# Mutating a minibinder against a Thermoflexus protein

The starting design is a 74-residue minibinder with three helices. Its target is a gamma-butyrobetaine hydroxylase-like N-terminal domain-containing protein from Thermoflexus, possibly just one domain of it.

Target sequence: MPARVRMDPETRTVIVEWPDGFRRTFSWSRLRAACPCALCRAEAQHAREDPLFLRPQPDDTLVDFAYVGNYAVRFFWGDGHSSGLYTWRYLRDLDSE

Starting design: SNYYYGLFDPDNEDDIRDLAQFFVENDEAGKFEEHAEILLEAAGVEEEHLEDFREFMRKAREMMEEMLRRRRLQ

The two are predicted to dock like this:
Amino acid sequence: MPARVRMDPETRTVIVEWPDGFRRTFSWSRLRAACPCALCRAEAQHAREDPLFLRPQPDDTLVDFAYVGNYAVRFFWGDGHSSGLYTWRYLRDLDSE
Amino acid sequence: SNYYYGLFDPDNEDDIRDLAQFFVENDEAGKFEEHAEILLEAAGVEEEHLEDFREFMRKAREMMEEMLRRRRLQ
Repeated sequence: MPARVRMDPETRTVIVEWPDGFRRTFSWSRLRAACPCALCRAEAQHAREDPLFLRPQPDDTLVDFAYVGNYAVRFFWGDGHSSGLYTWRYLRDLDSE
Repeated sequence: SNYYYGLFDPDNEDDIRDLAQFFVENDEAGKFEEHAEILLEAAGVEEEHLEDFREFMRKAREMMEEMLRRRRLQ
């Protein structure tokens, strides 16, 4: 069974619960900053390599989410960005260090 | 680490269709291989599941391409 996802607009968080009972709460801002799509990964890499790179200020308003198969969740952001597939392992490993 | 897996079943047509639909909606068919590599990395697919993952992705690519062919005939 895949993880379960809830969004909480009052706290601007997403709660993810894995089948083993493990649970994580992510802020909308954290999820937007961690978007794994090709564009967002390229921007993150550029920011690491160039201290003068001006990072875009993405819209971190979470409008909705949808499951993609049994393996990922997709988030729909207020600026129309929705190209990130967050696998359950990706989410599990986020902030685990 | 103790991750939940079994997620890229190449016989699960609904899951394959969901991924194909995702690529069509993002209009990124020409970059399917790039997105597939991102998904492989992000999912952390272990060596024992790579064959299933690759077959899953092959089927998703075929379905995505068929969806695009039908769109072009409109």

The binder's first helix lies across target V68, G69, Y71, R74, S83 and L85, and its second meets target R41, T87 and Y90. Binder F8, in the opening loop, and F56, in helix 3, also converge on target Y71. All structures and binding effects here are computational predictions, not experimental measurements.

Each variant is made from, and compared with, the best design so far, called the template. Mutations always refer to the binder.

1. Q: What does A42T do in helix 2?

A: It is predicted to strengthen binding greatly, and becomes the template. Like alanine, threonine rests on target Y90 and makes backbone hydrogen bonds with target T87 and Y90. Nearby, binder I38 gains contact with target P36, and binder L39 with target L85. The larger, branched side chain may fill this site better.

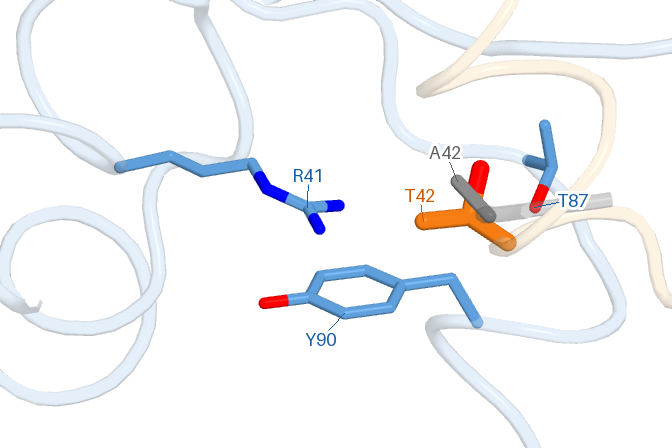
A42T with target R41, T87 and Y90, showing the old side chain in gray, the new one in orange and target residues in blue. Here and below, any dashes link polar atoms that lie close in one sampled model; the text goes by what most predictions agree on, which may be fewer bonds.

2. Q: How does the same exchange fare next door, as A43T?

A: The calculation strongly disfavors it. Alanine sits against target T87, whereas threonine only grazes target T87 and R89. There may be room here for little more than a methyl group.

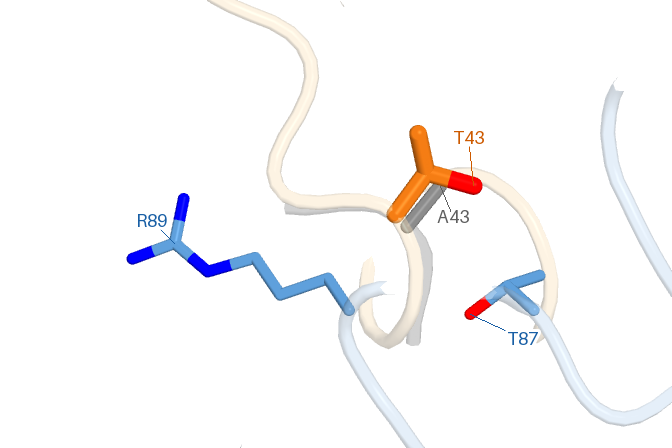
A43T with target T87 and R89.

3. Q: What happens with I38Y in helix 2?

A: It is expected to reduce affinity sharply. Isoleucine nestles against target P36, A38 and R41. Tyrosine keeps P36 but trades the other two for target L85, including a hydrogen bond to its backbone. The ring probably fits this patch less well, despite the new bond.

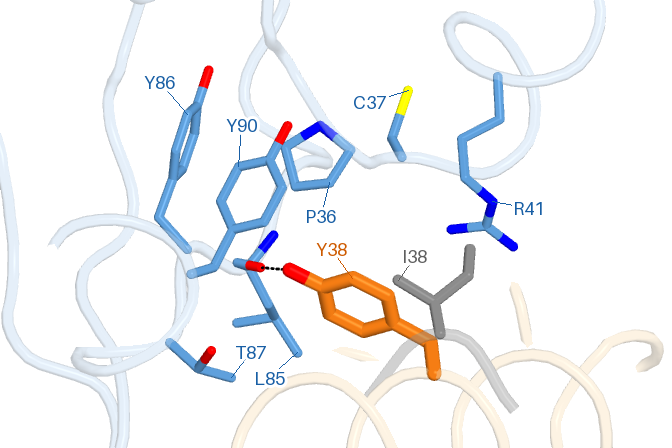
I38Y with target residues including P36, R41 and L85.

4. Q: What about F56R in helix 3?

A: This variant underperforms badly in silico. Phenylalanine lies against target Y71, while the arginine variant cannot be placed reliably on the target. Replacing an aromatic contact with a charge is a plausible cause.

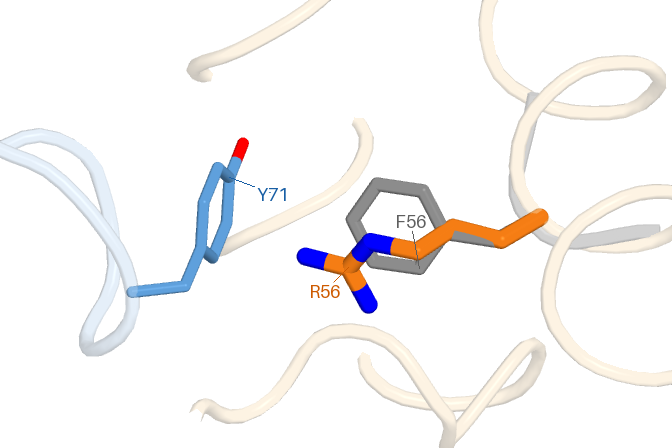
F56R with target Y71.

5. Q: How does the opening loop respond to F8E?

A: The mutation is computed to be highly unfavorable. The ring's contact with target Y71 disappears, and glutamate merely brushes target M1. Binder D15 also loses its hydrogen bond to target N70, suggesting that F8 helps seat this region.

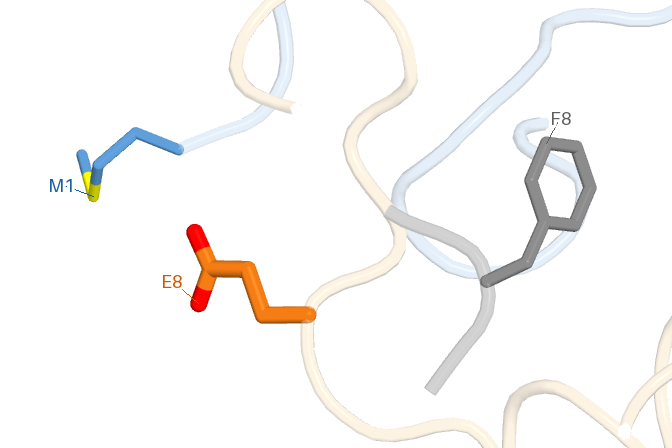
F8E with target M1, the old binder overlaid on the new pose.

6. Q: Back in helix 2, what does I38S do?

A: It is predicted to weaken binding substantially. Serine hydrogen-bonds to the backbone of target P36 and still meets target R41, but the packing against target P36 and A38 is gone. The polar bond apparently cannot replace that nonpolar surface.

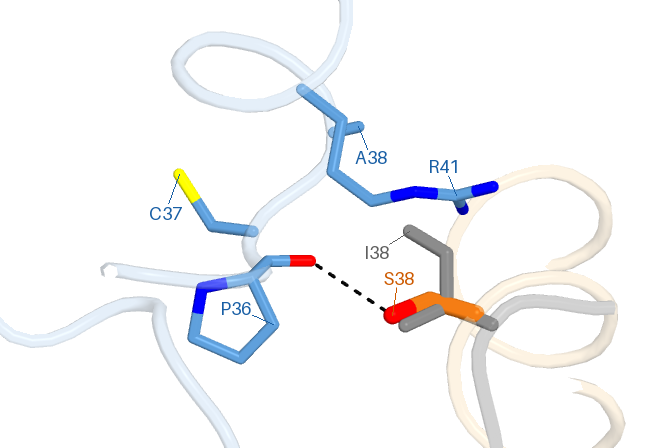
I38S with target P36, C37, A38 and R41.

7. Q: What is the effect of F22Q in helix 1?

A: A large drop in affinity is expected. Phenylalanine spans target R74, S83 and L85. The glutamine variant yields no trustworthy binding geometry, so its contacts are unknown, but a flexible amide is probably a poor substitute for a broad ring.

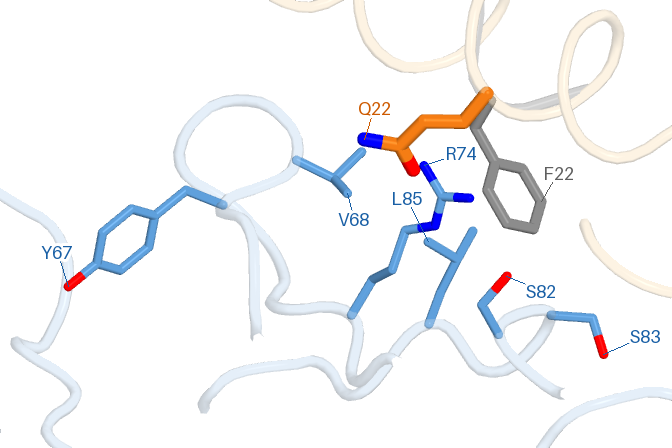
F22Q overlaid on the earlier design's pose, with target residues including R74, S83 and L85.

8. Q: How does F56D fare in helix 3?

A: It is heavily disfavored by the calculation. Aspartate hardly reaches target Y71, the phenylalanine's partner, and binder D15 and L19 lose their backbone hydrogen bonds with that tyrosine. Since both charges fare poorly, the missing ring likely matters more than the sign.

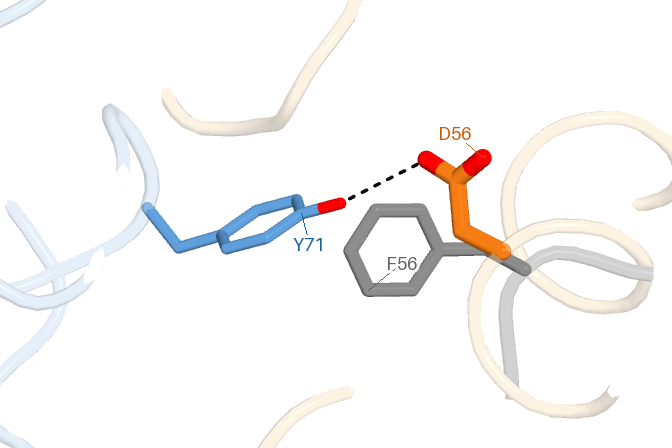
F56D with target Y71.

9. Q: What does L19W do in helix 1?

A: Binding is predicted to be much weaker. Leucine makes a backbone hydrogen bond with target Y71, while the tryptophan variant has no dependable placement. Crowding by the bulky indole is possible, though no contacts are available to confirm it.

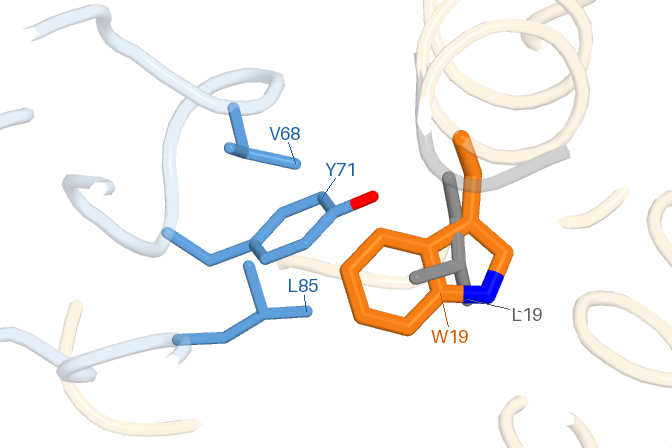
L19W with target V68, Y71 and L85.

10. Q: And F56Y in helix 3?

A: It underperforms in silico by a wide margin. Packing against target Y71 dwindles to a light touch, and binder D15 and L19 lose their hold on that residue. Binder Y3 gains contacts with target W18, D20 and R92, evidently without compensating. Even an added hydroxyl seems unwelcome at position 56.

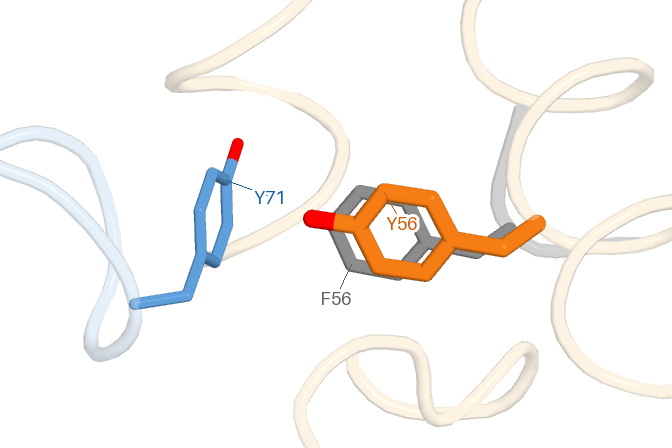
F56Y with target Y71.

11. Q: What comes of I38V in helix 2?

A: It is computed to be unfavorable. Valine, one carbon shorter, retains target R41 but lets go of target P36 and A38. The penalty is smaller than for serine or tyrosine, consistent with a site suited to isoleucine's shape and nonpolar character.

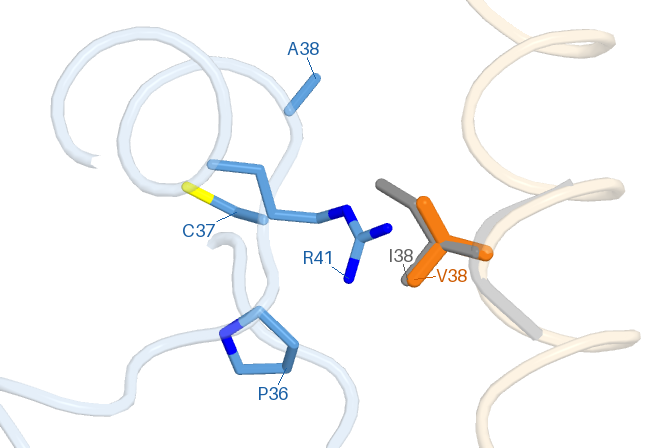
I38V with target P36, C37, A38 and R41.

12. Q: How does T42V compare, in the same helix?

A: Predicted binding is about the same, so the template keeps threonine. Valine preserves the backbone bonds and the contact with target Y90, and also leans on target T87, while binder I38 and L39 lose the contacts gained with A42T. Valine and threonine are similarly branched, so shape probably matters more than the hydroxyl.

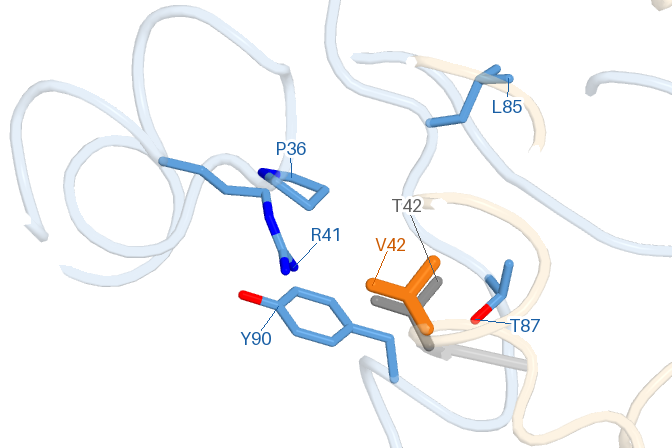
T42V with target P36, R41, L85, T87 and Y90.

13. Q: What happens with F22S in helix 1?

A: It is expected to reduce affinity. Serine gives up the ring's contacts with target R74, S83 and L85, instead touching target V68 and hydrogen-bonding to the backbone of target Y67 and G69. The binder shifts, and its D15 parts from target G69 and Y71. The ring may help hold helix 1 in register.

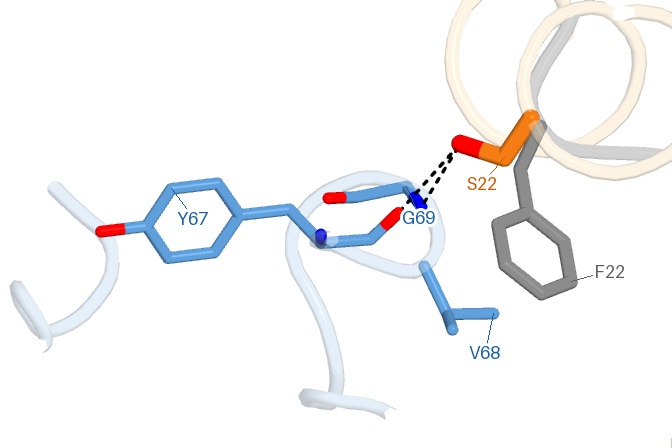
F22S with target Y67, V68 and G69, the old binder overlaid on the new pose.

14. Q: What is the effect of H35E in helix 2?

A: The calculation favors it, and it joins A42T in the template. Histidine only skims target C37, A38 and S83. Glutamate settles against target A38 and hydrogen-bonds to its backbone. A carboxylate is a good partner for a backbone NH, which may explain the gain.

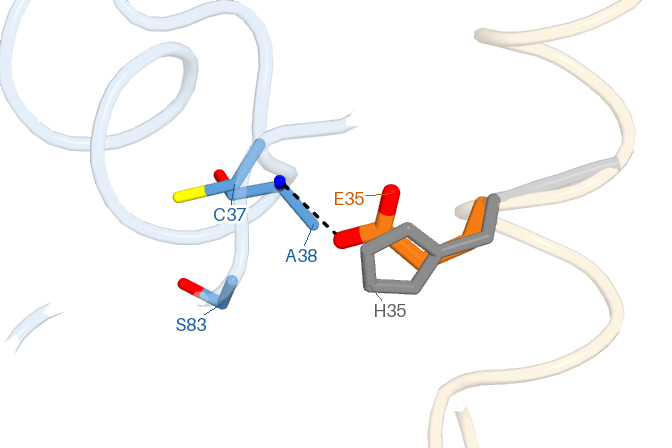
H35E with target C37, A38 and S83.

15. Q: What about E34V, one position earlier?

A: It outperforms the template in silico and is carried forward. Glutamate rests on target A38, which valine scarcely touches, so local contacts do not explain the result. Farther away, binder Y4 gains target P19 and binder Y5 gains target R89 and R92, while binder Y3 loses target R92.

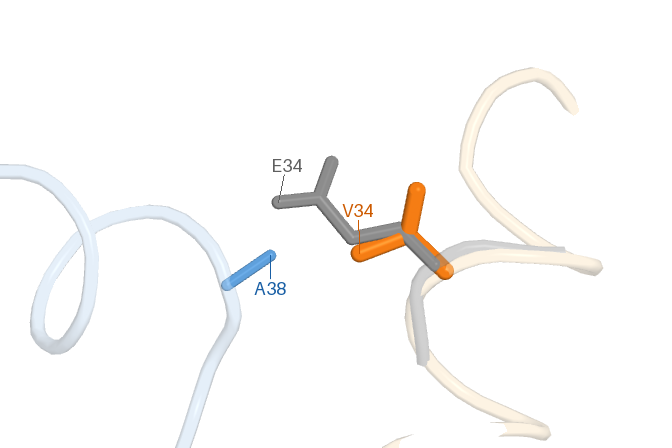
E34V with target A38.

16. Q: How does I38V fare in this updated helix 2?

A: Again it is predicted to weaken binding. Valine holds target P36 and R41 this time, but still loses target A38. Isoleucine's extra reach appears useful in both backgrounds.

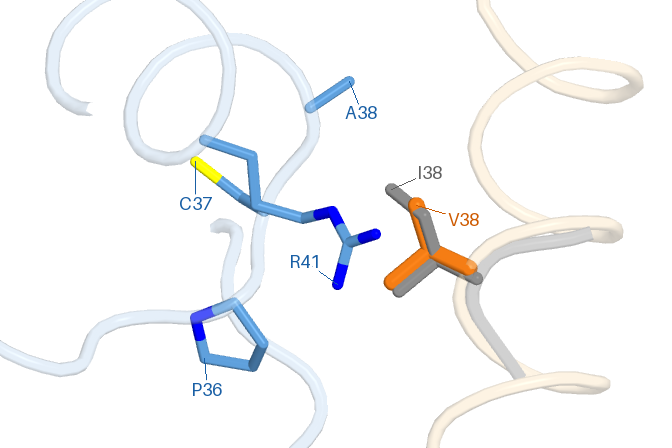
I38V with target P36, C37, A38 and R41.

17. Q: What does F56Q do in helix 3?

A: It is computed to be very unfavorable. The ring that lay against target Y71 is gone, and no reliable complex emerges. Glutamine is neutral, so charge alone seems unlikely to explain this position's sensitivity.

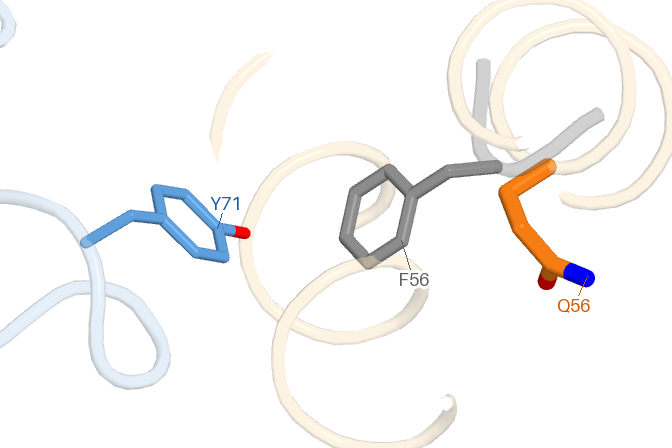
F56Q overlaid on the earlier design's pose, with target Y71.

The best design overall carries E34V, H35E and A42T. It is predicted to bind far more strongly than the start, and its interface is modelled with confidence.

Final design: SNYYYGLFDPDNEDDIRDLAQFFVENDEAGKFEVEAEILLETAGVEEEHLEDFREFMRKAREMMEEMLRRRRLQ

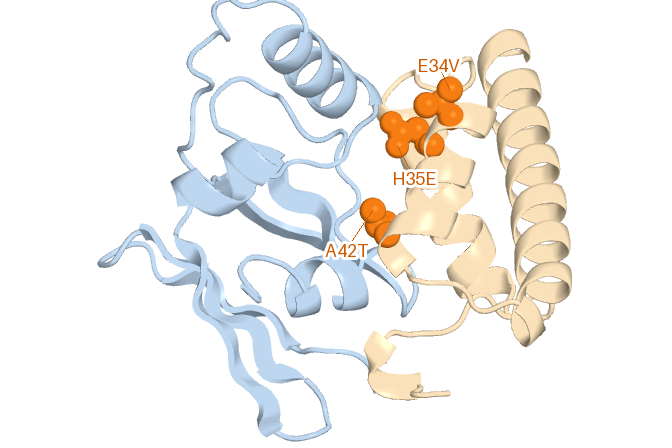
The whole final complex, with the target in pale blue, the binder in pale orange and the side chains changed by E34V, H35E and A42T as orange spheres.

So what does this target want from a binder? The predictions favor phenylalanine at binder positions 8 and 56, against target Y71, and at 22, across target R74, S83 and L85. In helix 2 they favor isoleucine at 38 for the target's P36, A38 and R41 patch, a small branched threonine or valine at 42, and alanine at 43. Glutamate is preferred at 35, where it reaches the target backbone, and valine at 34, for less clear reasons. Salt bridges from binder E25 to target R74 and binder E41 to target R41 persist, though no variant tests them.

The predictions argue against polar or charged replacements for the phenylalanines, even tyrosine at 56, and against tryptophan at 19, threonine at 43, or smaller or bulkier residues at 38. In these variants, a new hydrogen bond does not make up for losing a well-fitted nonpolar side chain.